# A nanobody against a bacterial nucleotidyltransferase domain protein

Target, a bacterial polymerase beta nucleotidyltransferase domain-containing protein: MDFGLKEFDLSYIIKKVSEFNEIEKAVIFGSRAKGNYKAGSDIDIAIMGDKVNFDVMSKLHSLLEDRGPLPYLFDIIDYTHLNHDELKAHIDRVGKVIYEKTVSNEKE

Starting binder, a 118-residue nanobody (VHH): EVQLVESGGGLVQAGGSLRLSCAASGSTSSIVIQRWYRQAPGKQRELVASINIQGLTNYVDSVKGRFTISRDNAENTLYLQMNSLKPEDTAVYYCWDLIFGRDFEEYWGQGTQVTVSS

Predicted structure:
Amino acid sequence: MDFGLKEFDLSYIIKKVSEFNEIEKAVIFGSRAKGNYKAGSDIDIAIMGDKVNFDVMSKLHSLLEDRGPLPYLFDIIDYTHLNHDELKAHIDRVGKVIYEKTVSNEKE
Amino acid sequence: EVQLVESGGGLVQAGGSLRLSCAASGSTSSIVIQRWYRQAPGKQRELVASINIQGLTNYVDSVKGRFTISRDNAENTLYLQMNSLKPEDTAVYYCWDLIFGRDFEEYWGQGTQVTVSS
């Protein structure tokens, strides 16, 4: 799945997402997940985790947009704390998982 | 249906300031992203700033530190505070809302002219 992205660019996004311990899962949604994007379209990312907050959103955004080598604009949504049930349902239907944190076996 | 009406444009000298407003009417409870775009004569329309449903903002590099996007949810109004204006900021400025109803729908304002004289 390429979302209209080069392989290096997608790998870079996944790497930066994985640097946040608070992020348990991330999906791409919006036009790039649906395949109806334009060349200048944002990359819409929903991140999940009980400890995700605005600071995590802001830091990830800065790593991807301000300090990263990529030519894209990013929109970051905290899915876990999003107060919009219909948008959450849309993300559930069309979102494509790009990252999921490895779960420890300690929960057994 | 959503209608967007911009105001606040005008003629200003370089170094000056303007505040653009975009009033939204209609069914606005499902706005996901709001943005300002601009288009200079003979140029493609370009993103200036955006703000999402959770308040995360983005800016094009050329306006960072000079422009501030904000909104007043109680008045359904989006703002662009433009400081330290330069002649290259001259353009028609458009507001844009992305709304999620049954699917994503985008709405554009009519545009407001900003002219910055040297």

The target site includes a patch around Phe29, Leu87 and His90, a helix face from Phe54 to His61, and an acidic cluster of Asp42, Asp44 and Asp75. Numbering is sequential along each chain, with no antibody scheme. Each step mutates the running best binder. Structures and binding outcomes alike are computed, not measured.

## CDR3 and CDR1 around target Leu87

Q: In step 1, binder Phe104 rests against target Leu87 and His90. Can F104L be regarded as beneficial for engaging the target?

A: Yes, it is predicted to be beneficial, and it becomes the running best. Leu104 keeps target His90 and trades Leu87 for Phe29, suggesting a better fit for this smaller hydrophobic side chain.

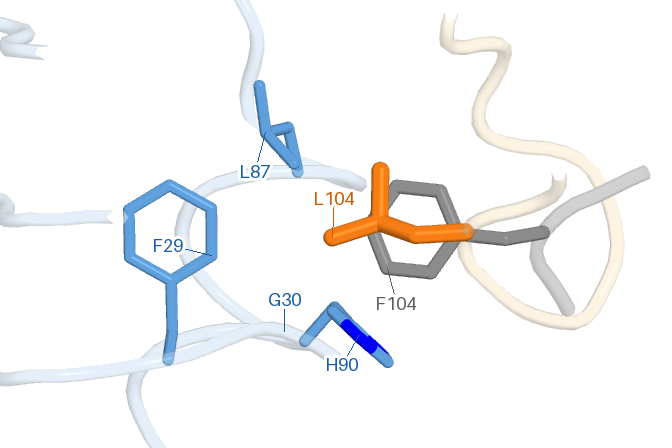
F104L, with the old side chain gray, the new one orange, and target Phe29, Leu87 and His90 blue. Dashes in these pictures mark polar contacts in a single prediction; some don't hold up in repeat predictions, and the text doesn't count them.

Q: Binder Leu104 now touches target Phe29 and His90. Does L104I undermine what the running best does well?

A: Yes, it undermines predicted binding. Ile104 has the same partners, so the contacts do not explain the loss. Branching nearer the backbone may fit less comfortably.

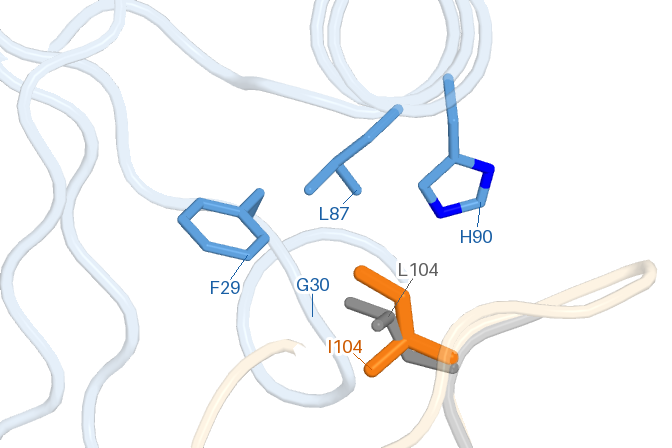
L104I beside target Phe29, Leu87 and His90.

Q: Binder Val32 leans on target Leu87. Imagine a version differing only by V32A. How would its affinity compare?

A: Its predicted affinity is lower. Ala32 only grazes target His84 and Leu87, probably leaving hydrophobic space unfilled.

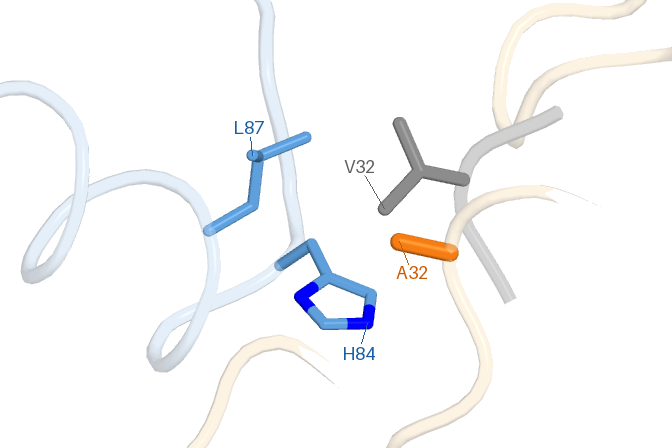
V32A beside target His84 and Leu87.

Q: Binder Gln54 contacts target Met57, Asp78 and Leu82 and hydrogen-bonds to the Asp78 backbone. Binder Phe100 lies against target Glu86, Leu87 and His90. Does the Q54V plus F100N variant outperform the running best?

A: No, it is predicted to underperform badly. Its placement on the target is too uncertain to read contacts from. Losing a hydrogen bond, a hydrophobic ring or both could be responsible.

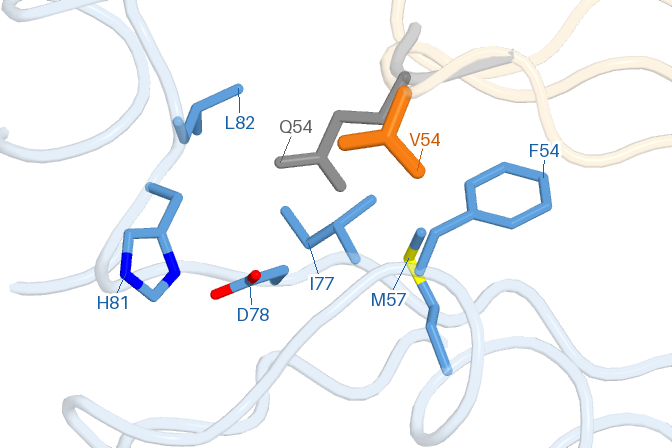
Q54V, laid onto the earlier design's pose, near target Met57, Asp78 and Leu82.

Q: Is F100R, which replaces the binder's ring against target Glu86, Leu87 and His90, harmful or helpful to the complex?

A: Very harmful, in the model. Arg100 still meets target Glu86 and His90, but loses Leu87 and approaches Arg93. Lost hydrophobic packing and repulsion between positive charges are likely costs.

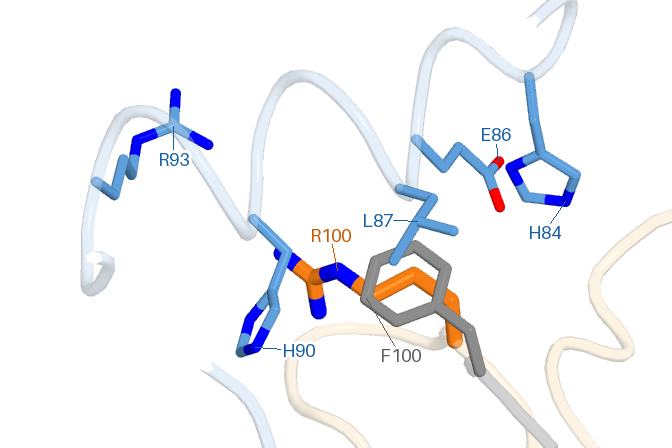
F100R near target Glu86, Leu87, His90 and Arg93.

Q: F100H swaps that same ring for a smaller, more polar one. What is the expected effect on binding?

A: It is expected to diminish binding greatly. His100 touches target Glu86 and His90 and hydrogen-bonds to the Glu86 backbone, but also loses Leu87. The new bond apparently cannot replace hydrophobic contact.

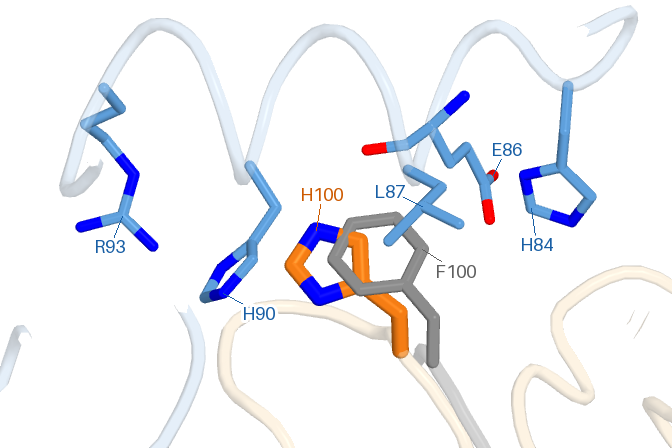
F100H near target Glu86, Leu87 and His90.

Q: Binder Ile31 has no lasting target contact, while binder Leu104 meets target Phe29 and His90. Can I31T with L104F be regarded as beneficial?

A: No, the pair is predicted to be detrimental. Thr31 finds no steady partner, and Phe104 shifts from target Phe29 back to Leu87. Reversing step 1 plausibly explains the loss, though I31T may contribute.

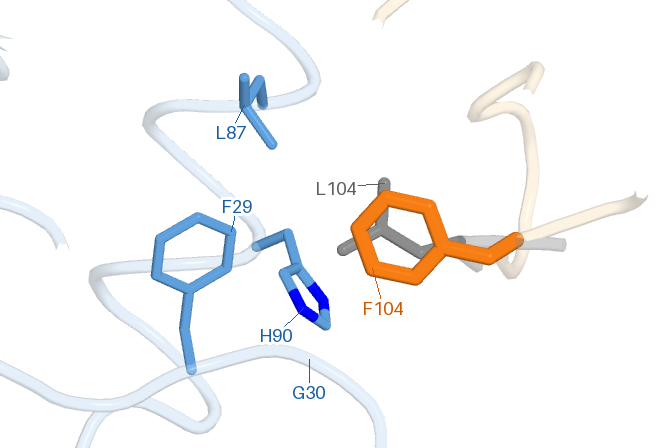
L104F beside target Phe29, Leu87 and His90.

## The target's helices and His84 loop

Q: Binder Ser30 hydrogen-bonds to target His84, and binder Leu56 covers target Phe54, Met57, Ser58 and His61. Does S30D with L56R undermine the running best?

A: Yes, it severely undermines predicted binding. Asp30 keeps the hydrogen bond, but Arg56 retains only target Met57. A charged side chain may suit this partly hydrophobic face poorly, although the step does not separate the mutations.

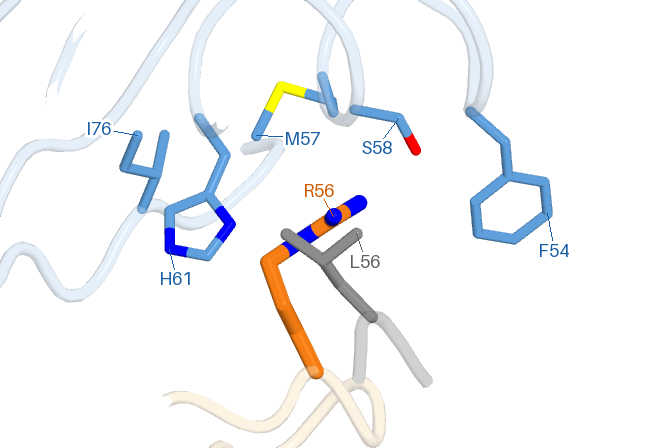
L56R beside target Phe54, Met57, Ser58 and His61.

Q: Binder Phe100 still sits against target Glu86, Leu87 and His90. Imagine changing only F100L. How would affinity compare?

A: Predicted affinity is higher, and F100L joins F104L in the running best. Unlike arginine and histidine, Leu100 keeps target Leu87 along with Glu86 and His90, so hydrophobicity seems to matter more than aromaticity. These contacts do not explain its advantage over phenylalanine.

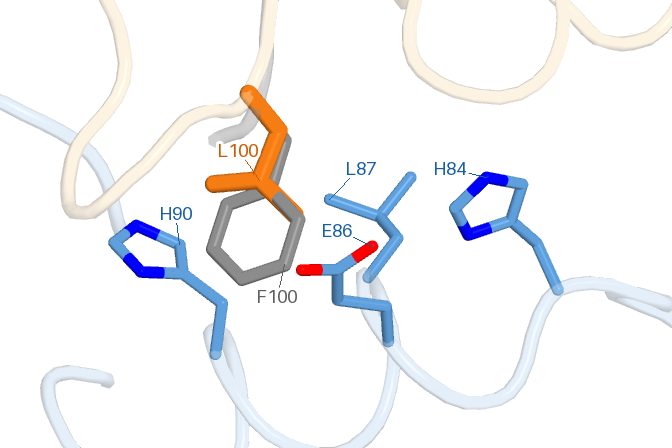
F100L near target Glu86, Leu87 and His90.

## The target's strands and neighbouring loops

Q: Binder Asn52 hydrogen-bonds to the backbone of target Ile76. Does the N52K variant outperform the running best?

A: No, it is predicted to underperform by a wide margin. Lys52 lies against target Asp75 without forming a salt bridge, and the backbone bond disappears. Asparagine's short reach probably matches this strand better.

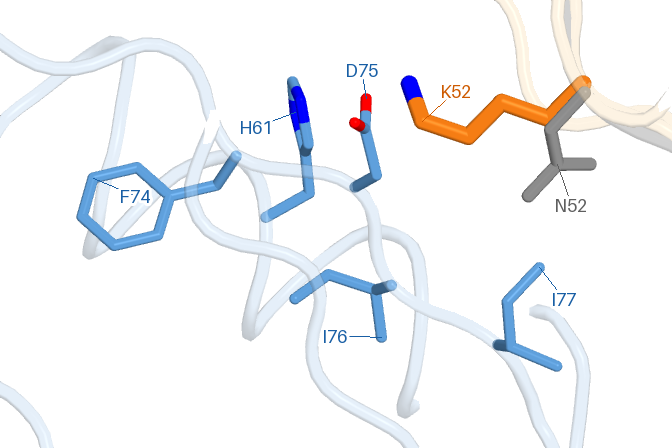
N52K beside target Asp75, Ile76 and Ile77.

Q: Binder Ser30 now only brushes target His84 and Glu86, while binder Ile53 rests on His84. Is S30D with I53L harmful or helpful?

A: Neither: the prediction is roughly neutral, and the pair is not kept. Leu53 reaches target Leu82, His84 and Leu87. Asp30 hydrogen-bonds to target His84 but nears the negatively charged Glu86, so gains and costs may cancel.

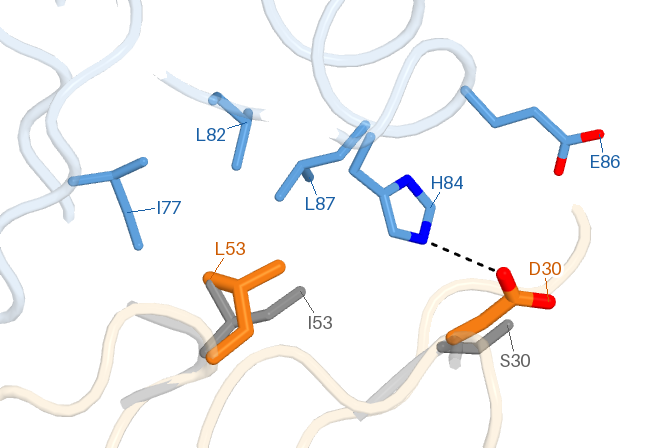
I53L and S30D near target Leu82, His84, Glu86 and Leu87.

Q: Binder Leu104 contacts target Phe29 and His90. In short, what effect is expected from L104E?

A: It is expected to diminish binding. Glu104 leaves those partners for target Gly30 and a hydrogen bond to the Ser31 backbone, ending up near Asp44. Lost packing and charge repulsion probably outweigh that bond.

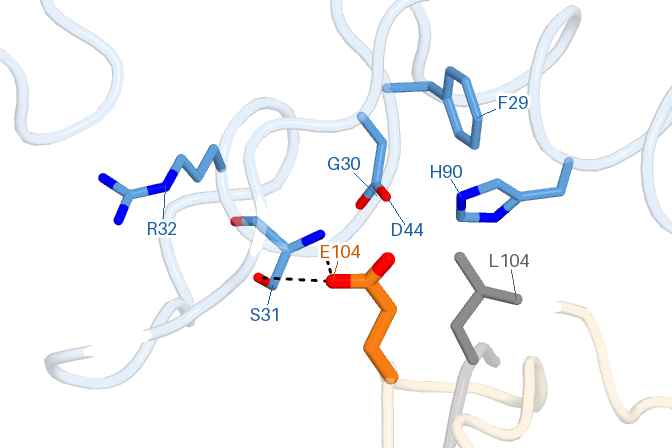
L104E near target Phe29, Gly30, Ser31, Asp44 and His90.

Q: Binder Ile53 touches target His84. Can I53F be regarded as beneficial?

A: No, it is predicted to be strongly detrimental. The new ring keeps target His84 and adds Leu82, so the contacts do not explain the drop. It may be too bulky or rigid here.

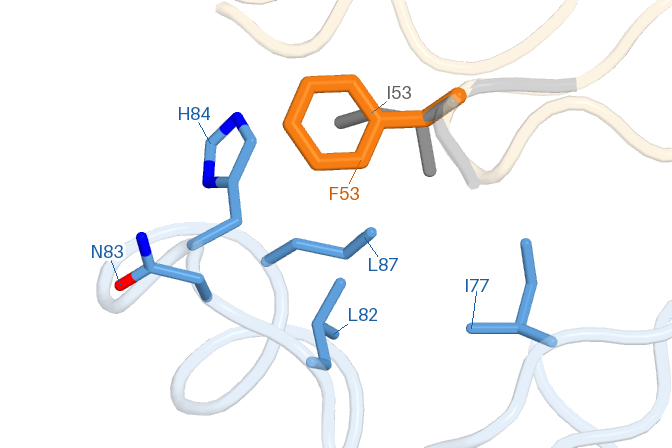
I53F beside target Leu82, His84 and Leu87.

## The target's His61 face and the binder's CDR3

Q: Binder Asn58 lies against target His61. Does N58V undermine the running best?

A: No, it keeps pace in predicted binding, but is not carried forward. Val58 also touches target His61, suggesting that the amide is dispensable.

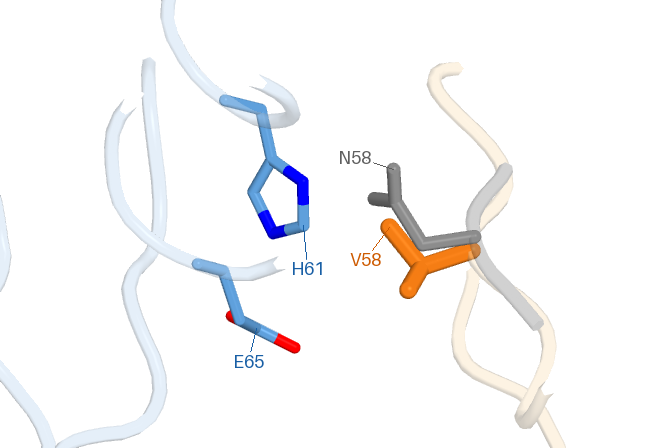
N58V beside target His61 and Glu65.

Q: Binder Leu56 covers target Phe54, Met57, Ser58 and His61, while binder Leu98 has no consistent target partner. Imagine a version with L56F and L98K. How would its affinity compare?

A: Its predicted affinity is higher, and it becomes the running best. Phe56 keeps the same helix contacts. Lys98 forms salt bridges with target Asp42, Asp44 and Asp75, and binder Arg35 also gains a bridge to Asp75. Charge pairing and fuller helix coverage could each help, but neither mutation is tested alone.

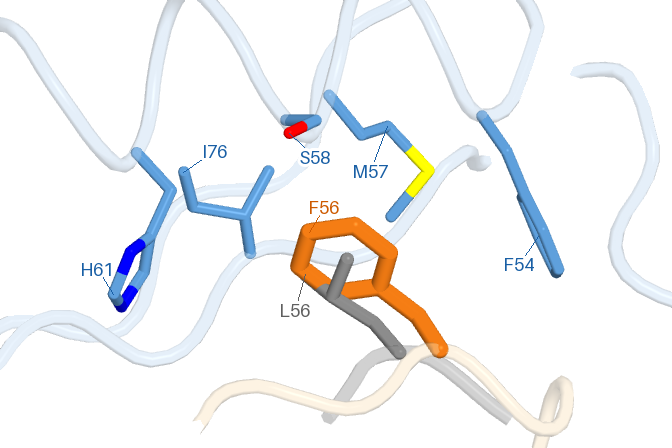
L56F beside target Phe54, Met57, Ser58 and His61.

Q: Binder Arg102 hydrogen-bonds through its backbone to target Arg93. Does the R102D variant outperform the running best?

A: No, they are predicted to perform alike, and Arg102 stays. Asp102 only skims target Arg93. Tolerance of a charge reversal suggests that this side chain contributes little.

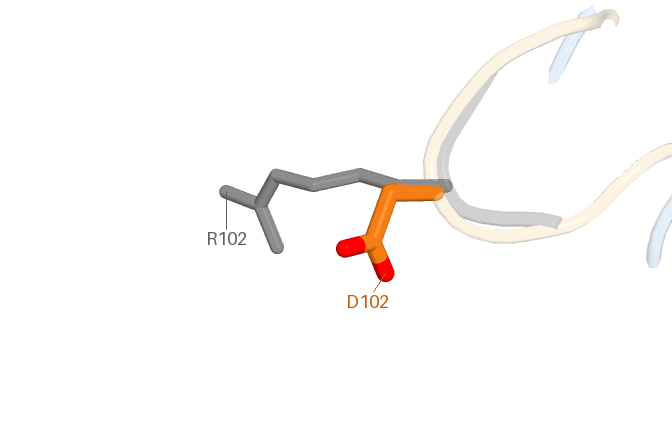
R102D, with no target residue close enough to be drawn.

## What the target wants from a binder

The best design overall carries L56F, L98K, F100L and F104L, and its predicted binding is far better than that of the start.

Final sequence: EVQLVESGGGLVQAGGSLRLSCAASGSTSSIVIQRWYRQAPGKQRELVASINIQGFTNYVDSVKGRFTISRDNAENTLYLQMNSLKPEDTAVYYCWDKILGRDLEEYWGQGTQVTVSS

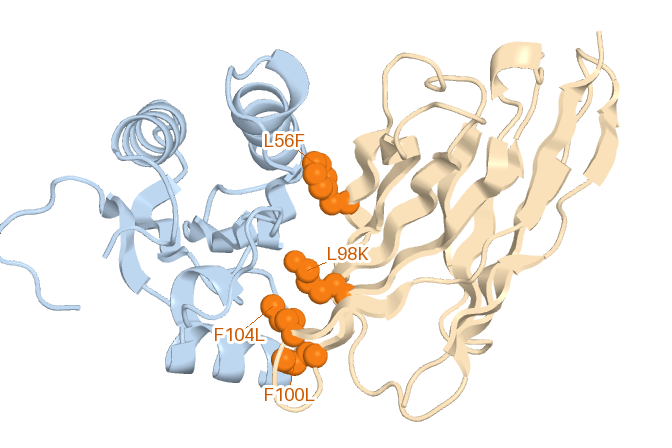
The final complex, with the target pale blue, the binder pale orange and side chains that differ from the start as orange spheres.

The predictions favor hydrophobic side chains around target Phe29, Leu87 and His90: leucine at binder positions 100 and 104, and valine over alanine at 32. Along the target's strand they favor binder Asn52, while Gln54, never mutated alone, also bonds to the target backbone. Binder Phe56 on the helix face and Lys98 at the acidic cluster are favored as a pair, with Arg35 adding positive charge nearby.

They disfavor arginine or histidine at binder position 100, glutamate, isoleucine or phenylalanine at 104, lysine at 52, phenylalanine at 53 and probably arginine at 56. Binder positions 58 and 102 appear more forgiving, as do 30 and 53 when S30D and I53L come together.